Biochemist: This site on a peptidase from Pseudomonadota mixes nonpolar side chains with arginines, lysines and aspartates. How does a minibinder cover the greasy parts without stranding charges away from water?

The target sequence is: MIKSFAHKGLQAFFERGTKAGIRPDHAAKLGRLLARLDVATCDRDMNVPGWGLHPLTGDLKDHWAVSVNGNWRMTFTFEGTDAVLVDYMDYH

The starting binder, 65 residues long, is: MKNVEERLKPFTKEQQEIFLKILRLALVDIKKDPEAFEMYKEIMELQGGEPMAKLFEKVIKEELQ

Here is the predicted structure of the unmutated complex.
């Protein structure tokens, strides 16, 4: 279950459906990613064909990324069975 | 679609909250891409079993006709 966000616009989108803090053309894909993440119990549950699940390094060690569109990623880590620090960024 | 919250009463409060959040996301997505339906149905089954997945399917059909 998702317990916290690092991205306030993504949190507002997930909790209330408001799109002001995300790119509107990402709404469908973010919705799919968030819906799956909310019922996931571990990172492997996000290993869906085409989503490009991969681990991050450095300051984001133990975080994972999935593709939103182009260079955009949704990132997260797990505390037990809960997804936390869910973030959304343009990765160049 | 009439009173989805009343039809959710047999489910736990956590399941009701997840259903409503995901239903909102799914309606927009499935309208544009009907193939997304099976992914959301599977998510509902993982969360609340076959009863929750069946309710989700009925609500989607009613809303998108």
């Amino acid at each position: 279950m998702i317990k916290s966000f690092a991205h306030k616009g993504l949190q507002a989108f997930f909790e209330r459906g408001t799109k002001a803090g995300i790119r509107p053309d990402h709404a469908a894909k973010l919705g799919r990613l968030l819906a799956r993440l909310d019922v996931a119990t571990c990172d492997r549950d996000m290993n869906v064909p085409g989503w490009g699940l991969h681990p991050l390094t450095g300051d984001l060690k133990d975080h994972w990324a999935v593709s939103v569109n182009g260079n955009w990623r949704m990132t997260f880590t797990f505390e037990g069975t809960d997804a936390v620090l869910v973030d959304y960024m343009d990765y160049h | 679609m009439k009173n989805v919250e009343e039809r959710l009463k047999p489910f736990t409060k956590e399941q009701q909250e997840i259903f409503l959040k995901i239903l909102r996301l799914a309606l927009v997505d499935i309208k544009k891409d009907p193939e997304a339906f099976e992914m959301y149905k599977e998510i509902m089954e993982l969360q609340g079993g076959e009863p929750m997945a069946k309710l989700f399917e009925k609500v989607i059909k009613e809303e998108l006709q």

Structural biologist: It sets its second and third helices against a largely helical surface. All the structures and binding outcomes here are computed, with none measured by experiment.

Biochemist: Take the start as the running best. What is the expected effect of changing binder Leu25 to Met and Leu46 to Arg?

Structural biologist: The pair is expected to diminish binding. Leu25, in helix 2, rests against target Phe13, Phe14 and Gly31, while Leu46, in helix 3, grazes target Arg36. The mutant has no reliable bound arrangement. Methionine may fit less well, or the arginines may repel, but the two effects cannot be separated.

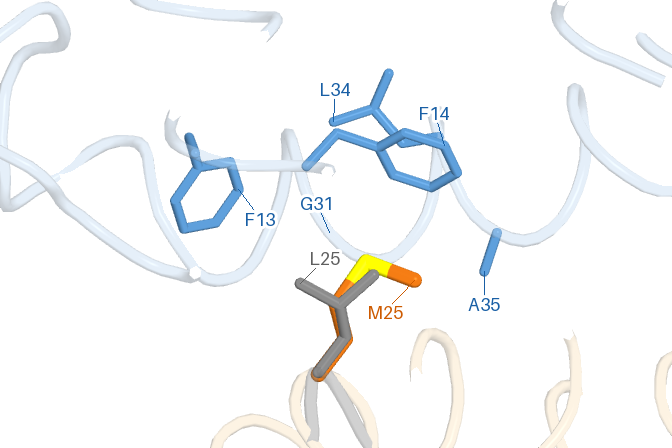
Leu25 to Met is laid onto the earlier design's pose, with the old side chain gray, the new one orange, and target residues including Phe13, Phe14 and Gly31 blue. In every panel, a dashed line is a polar contact in that particular model; some don't hold up in repeat predictions, and the text doesn't count them.

Biochemist: Does Glu14 to Asp with Val59 to Ile give better affinity than the running best has?

Structural biologist: No, predicted affinity is about equal, so the start stays. Glu14, in helix 2, touches target Met1, and the shorter aspartate loses that contact at little apparent cost. Position 59, in helix 4, makes no lasting contact with either side chain.

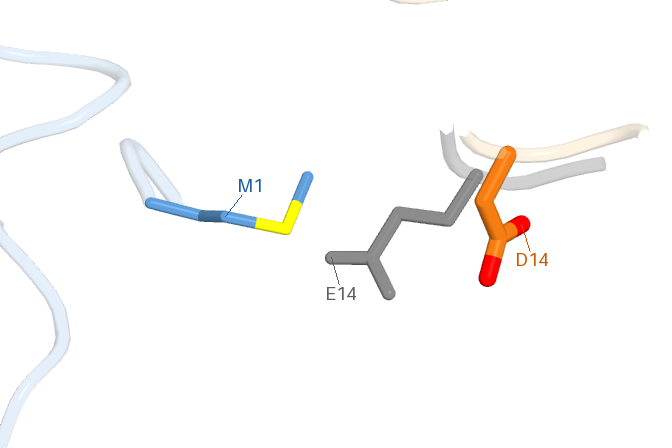
Glu14 to Asp is shown with target Met1.

Biochemist: Would the Asp29 to Ala mutant outcompete the running best?

Structural biologist: No, it is predicted to lose. Asp29, in helix 2, lies against target Ala28 and Arg32 and forms a salt bridge with the arginine. The mutant cannot be placed with confidence, plausibly because alanine has no charge to offer Arg32.

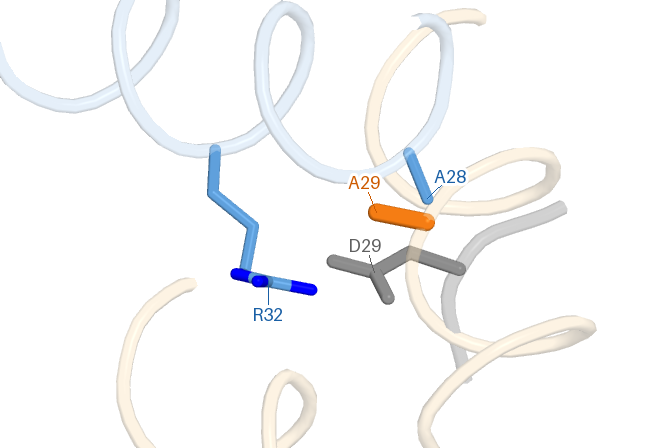
Asp29 to Ala is shown with target Ala28 and Arg32.

Biochemist: In what direction, if any, would Tyr40 to Pro move binding?

Structural biologist: Downward, by prediction. Tyr40 reaches from helix 3 to target Arg32 and Ala35. The mutant's placement is uncertain, but proline removes both the aromatic ring and a backbone hydrogen bond donor, so it may harm the contact and the helix together.

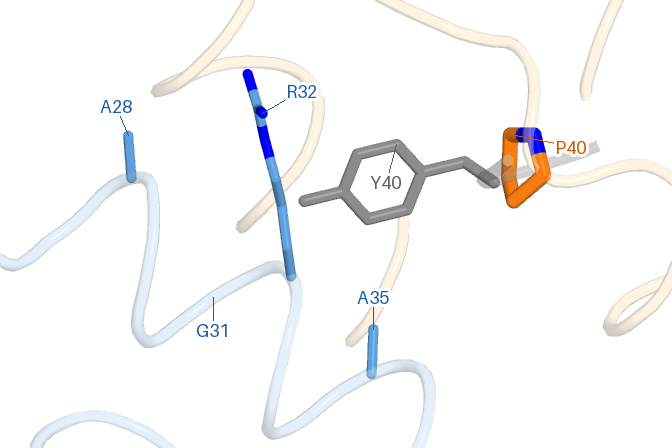
Tyr40 to Pro is laid onto the earlier design's pose, near target Arg32 and Ala35.

Biochemist: Is binding up, down or flat after Asp29 to Glu?

Structural biologist: Down, in the model. The charge that pairs with target Arg32 survives, yet no dependable complex emerges. I infer that the extra methylene puts the carboxylate in a less useful place.

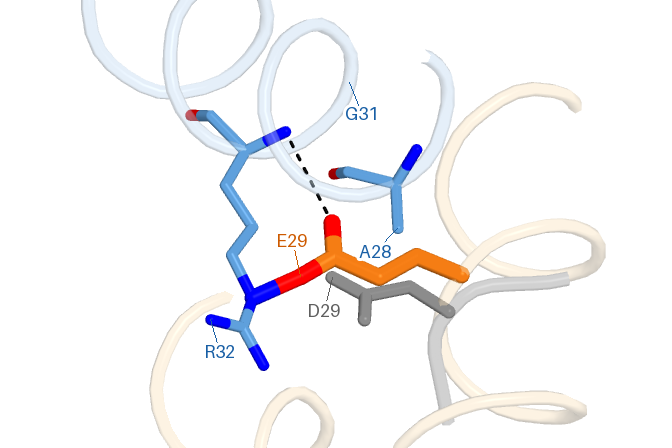
Asp29 to Glu appears beside target Ala28, Gly31 and Arg32.

Biochemist: How would binding shift if the binder took on Arg24 to His and Leu25 to Ile?

Structural biologist: It is predicted to strengthen, and this mutant becomes the running best. In helix 2, Arg24 hydrogen bonds to the backbone of target Phe14, whereas His24 only skims target Phe13 through Gly17. Ile25 keeps target Phe14 and Gly31 but leaves Phe13. Binder Asp29 and Tyr40 lose their packing against target Arg32, though the salt bridge persists. Binder Met39 leaves target Trp51, and binder Lys32 approaches the similarly charged target Lys19. These contacts do not explain the gain, and this mutant alone cannot assign the credit.

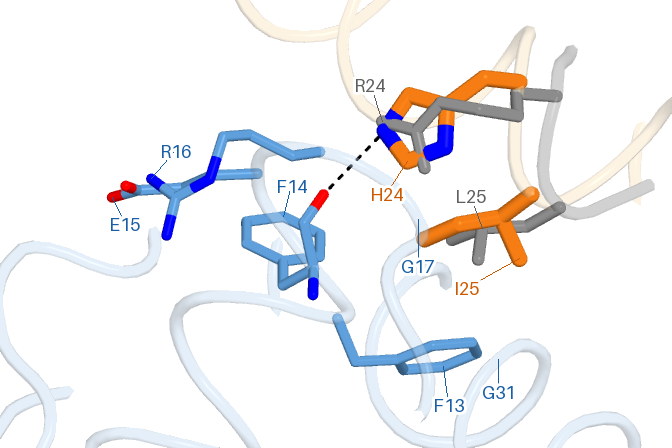
Arg24 to His and Leu25 to Ile are shown with target Phe13 through Gly17, and Gly31.

Biochemist: What should I expect from Asp29 to Pro?

Structural biologist: Expect greatly diminished binding. Proline cannot make the salt bridge to target Arg32 and probably distorts helix 2 as well, although the modelled complex is too uncertain to show this.

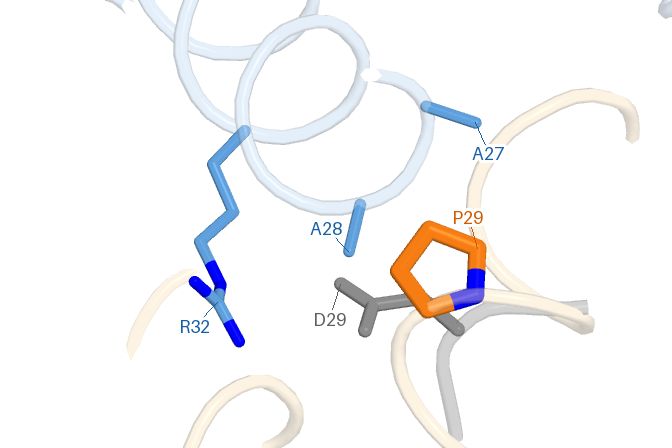
Asp29 to Pro appears with target Ala27, Ala28 and Arg32.

Biochemist: Does returning Ile25 to Leu, with His24 kept, improve affinity?

Structural biologist: No, computed affinity is poorer. Ile25 sits against target Phe14 and Gly31, while the leucine mutant finds no convincing placement. This isolates a preference for isoleucine, at least beside His24. The two are isomers, so branching near the backbone presumably suits this patch.

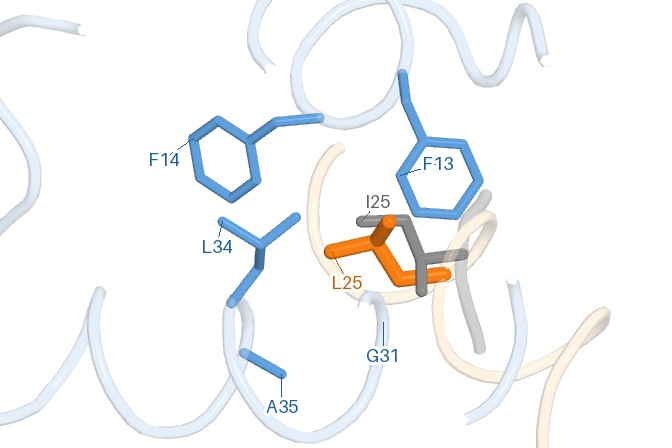
Ile25 to Leu is shown among target Phe13, Phe14, Gly31, Leu34 and Ala35.

Biochemist: With His24 and Ile25 present, would Asp29 to Glu outcompete the running best?

Structural biologist: No, it is predicted to lose by a wide margin. Aspartate bridges to target Arg32, and glutamate again leaves the binder's position unresolved. The longer acid fares worse in both backgrounds, suggesting that reach matters along with charge.

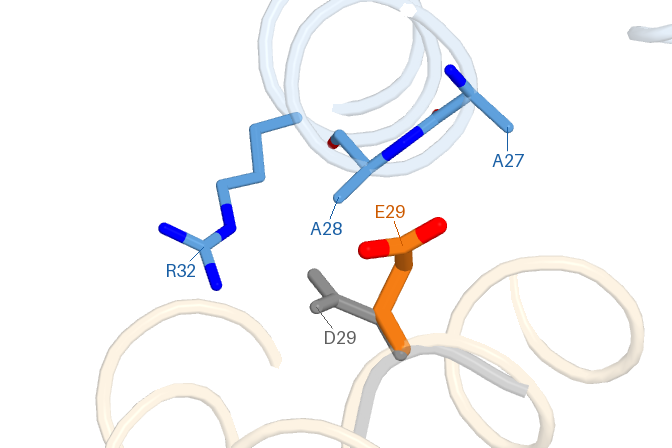
Asp29 to Glu is laid onto the earlier design's pose, beside target Ala27, Ala28 and Arg32.

Biochemist: Which way, if any, would Ile22 to Met with Ile43 to Val move binding?

Structural biologist: Sharply downward, by prediction. Ile22, in helix 2, meets target Ala35, and Ile43, in helix 3, covers target Ala35, Arg36 and Val39. The mutant gives no trustworthy complex. A flexible methionine and a smaller valine could loosen this shared nonpolar patch, but either might be responsible.

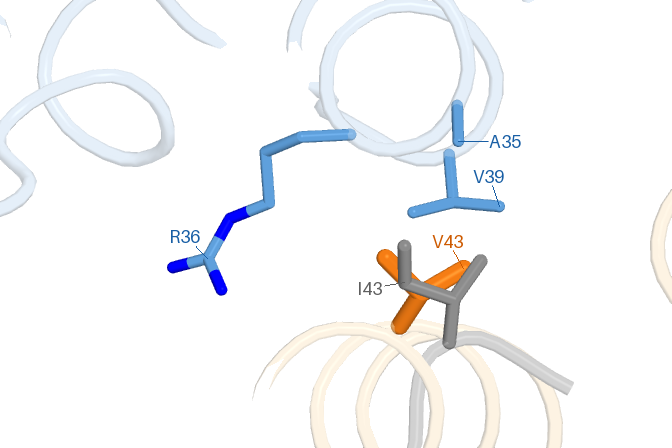
Ile43 to Val is shown with target Ala35, Arg36 and Val39.

Biochemist: Up, down or flat after Lys21 to Leu?

Structural biologist: Modelled binding is down. Lys21, in helix 2, lies against target Phe14, and the mutant's contacts cannot be read reliably. Lysine may offer the ring a slender hydrocarbon stem while keeping its charged tip in water, which branched leucine cannot copy.

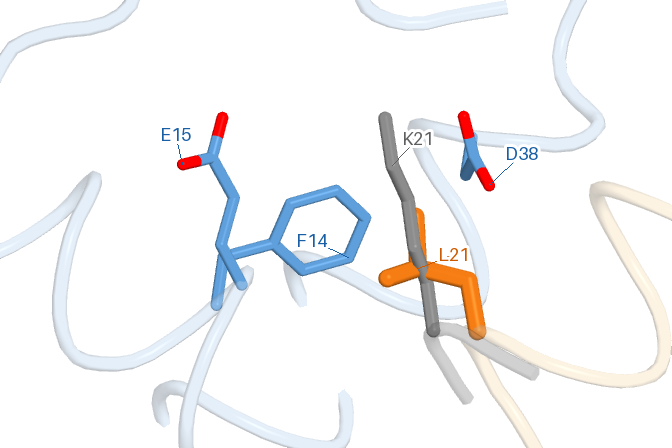
Lys21 to Leu appears with target Phe14, Glu15 and Asp38.

Biochemist: How would binding shift with Gln47 to Gly?

Structural biologist: It is predicted to strengthen greatly, so Gly47 joins the running best. Gln47, in helix 3, presses on target Val39. Glycine hardly reaches that residue, but binder Leu46 now settles against target Asp45. Perhaps removing a polar amide from beside the nonpolar valine lets the helix seat better.

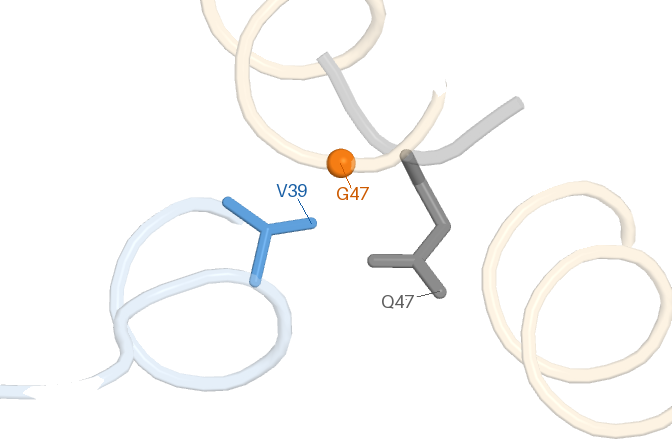
Gln47 to Gly is shown beside target Val39.

Biochemist: What is the expected effect of His24 to Arg together with Gly47 to Leu?

Structural biologist: Essentially none is expected, and neither is kept. His24 has no persistent contact by now, while arginine restores the hydrogen bond to the backbone of target Phe14. Leu47 rests on target Val39, binder Ile18 gains target Asp38, and binder Leu46 loses target Asp45. The substitutions could offset each other, but the result cautions against assuming that position 47 must be tiny.

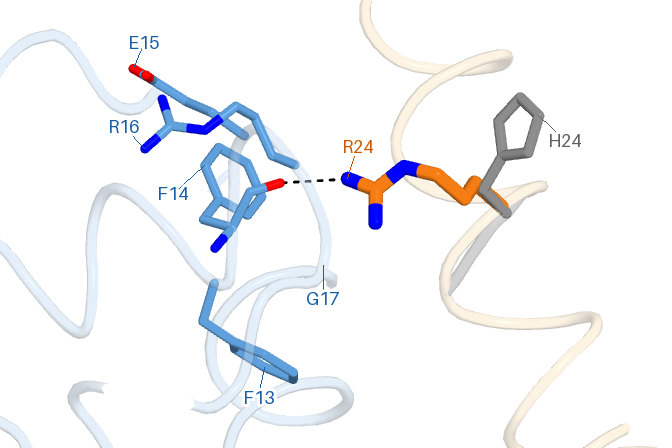
His24 to Arg is shown with target Phe13 through Gly17.

Biochemist: Does Met39 to Glu give better affinity than the running best has?

Structural biologist: No, predicted affinity is far poorer. Both side chains reach from helix 3 to lie against target Arg32, and binder Tyr40 even regains that arginine, so lost contacts do not explain it. Glutamate shows no salt bridge here, and partly burying its charge may be costly.

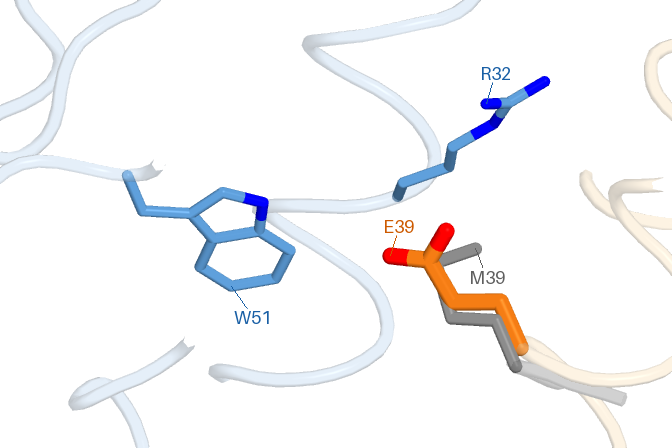
Met39 to Glu appears with target Arg32 and Trp51.

Biochemist: Would Lys21 to Phe outcompete the running best?

Structural biologist: No, the prediction has it losing heavily. The new ring still touches target Phe14, but binder Ile25 loses that residue and binder Tyr40 loses target Ala35. Binder Lys32 also moves away from target Lys19. As with leucine, a wider, uncharged side chain seems a poor replacement, here perhaps displacing other packing.

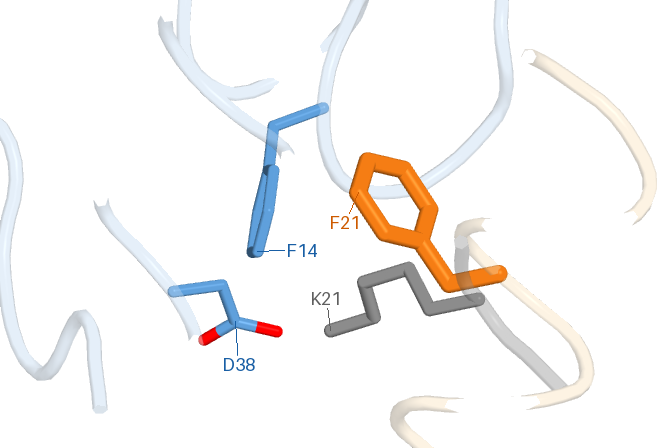
Lys21 to Phe is shown with target Phe14 and Asp38.

Biochemist: In what direction, if any, would Glu42 to Tyr move binding?

Structural biologist: Computed binding stays put, as does the running best. Glu42, in helix 3, only brushes target Arg36, and tyrosine finds no steady partner. Binder Ile18 gains target Val39 while binder Leu46 loses target Asp45. Position 42 looks peripheral.

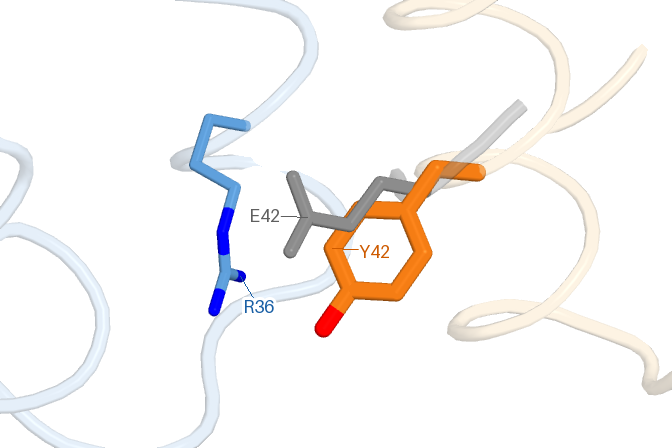
Glu42 to Tyr appears beside target Arg36.

Biochemist: Is binding up, down or flat after Ile18 to Ser?

Structural biologist: Up, by prediction, and Ser18 enters the running best. This helix 2 position trades packing against target Met1 for a hydrogen bond to target Asp38. Binder Glu14 also gains a salt bridge with target Lys3, and binder Leu46 meets target Arg36. A small hydroxyl side chain suits a carboxylate and may let its neighbours draw closer.

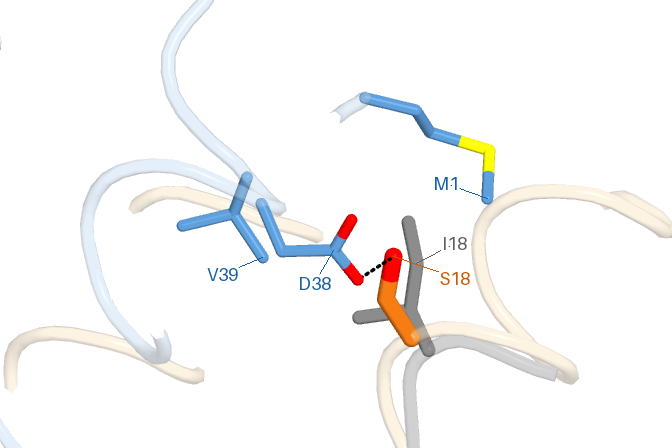
Ile18 to Ser is shown with target Met1, Asp38 and Val39.

Biochemist: How would binding shift if the binder took on Glu17 to Leu?

Structural biologist: It is not expected to shift, so Glu17 stays. In helix 2, leucine turns a glancing contact with target Met1 into fuller packing. That terminal methionine may be too mobile to reward it.

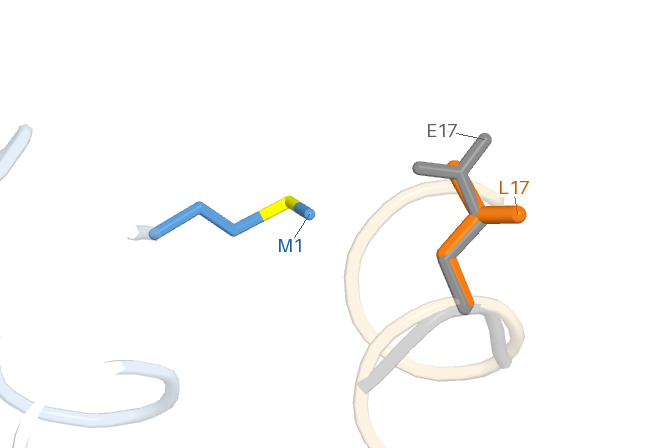
Glu17 to Leu appears with target Met1.

Biochemist: What effect is expected from Glu14 to Asp alone, now that Ser18 is present?

Structural biologist: No appreciable effect is expected, and Glu14 stays. Aspartate keeps the contact with target Met1, which binder Glu17 now touches too. It gives up the salt bridge to target Lys3 but also escapes the like charge of target Asp82, so those changes may cancel.

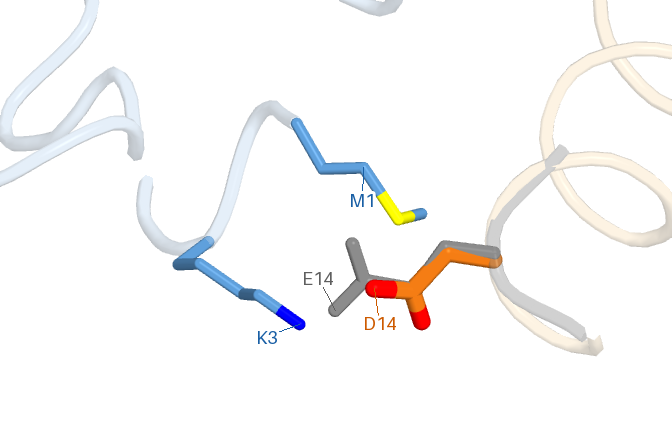
Glu14 to Asp is shown with target Met1 and Lys3.

Biochemist: Which design ranks best overall?

Structural biologist: The one carrying Ile18 to Ser, Arg24 to His, Leu25 to Ile and Gln47 to Gly. It is predicted to bind far better than the start, with a confidently modelled interface.

Its sequence is: MKNVEERLKPFTKEQQESFLKILHIALVDIKKDPEAFEMYKEIMELGGGEPMAKLFEKVIKEELQ

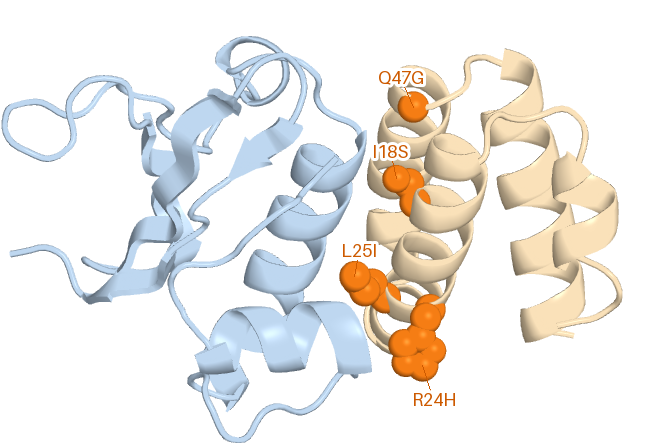
The whole final complex has the target in pale blue and the binder in pale orange, with side chains that differ from the start as orange spheres.

Biochemist: So what does this target want from a binder?

Structural biologist: The predictions favor closely fitted nonpolar packing with well-placed polar partners. On binder helix 2, that means Ile25 against target Phe14 and Gly31, slender Lys21 along the same ring, and Ile22 on target Ala35. Ser18 supplies a small hydrogen bond donor for target Asp38, and Asp29 a short acid for target Arg32, which also pairs with Asp33 in the binder's loop.

On binder helix 3, they favor keeping Met39, Tyr40, Ile43 and Leu46 over target Arg32, Ala35, Arg36, Val39, Asp45 and Trp51, with glycine preferred to glutamine at position 47. Binder positions 14, 17 and 42 tolerate the substitutions tried.

They disfavor proline in the contact helices, alanine or a longer acid at binder position 29, leucine or phenylalanine at 21, glutamate at 39, and methionine at 22 combined with valine at 43. A nearby opposite charge or aromatic ring is not enough to justify a substitution, because length and shape appear to matter too.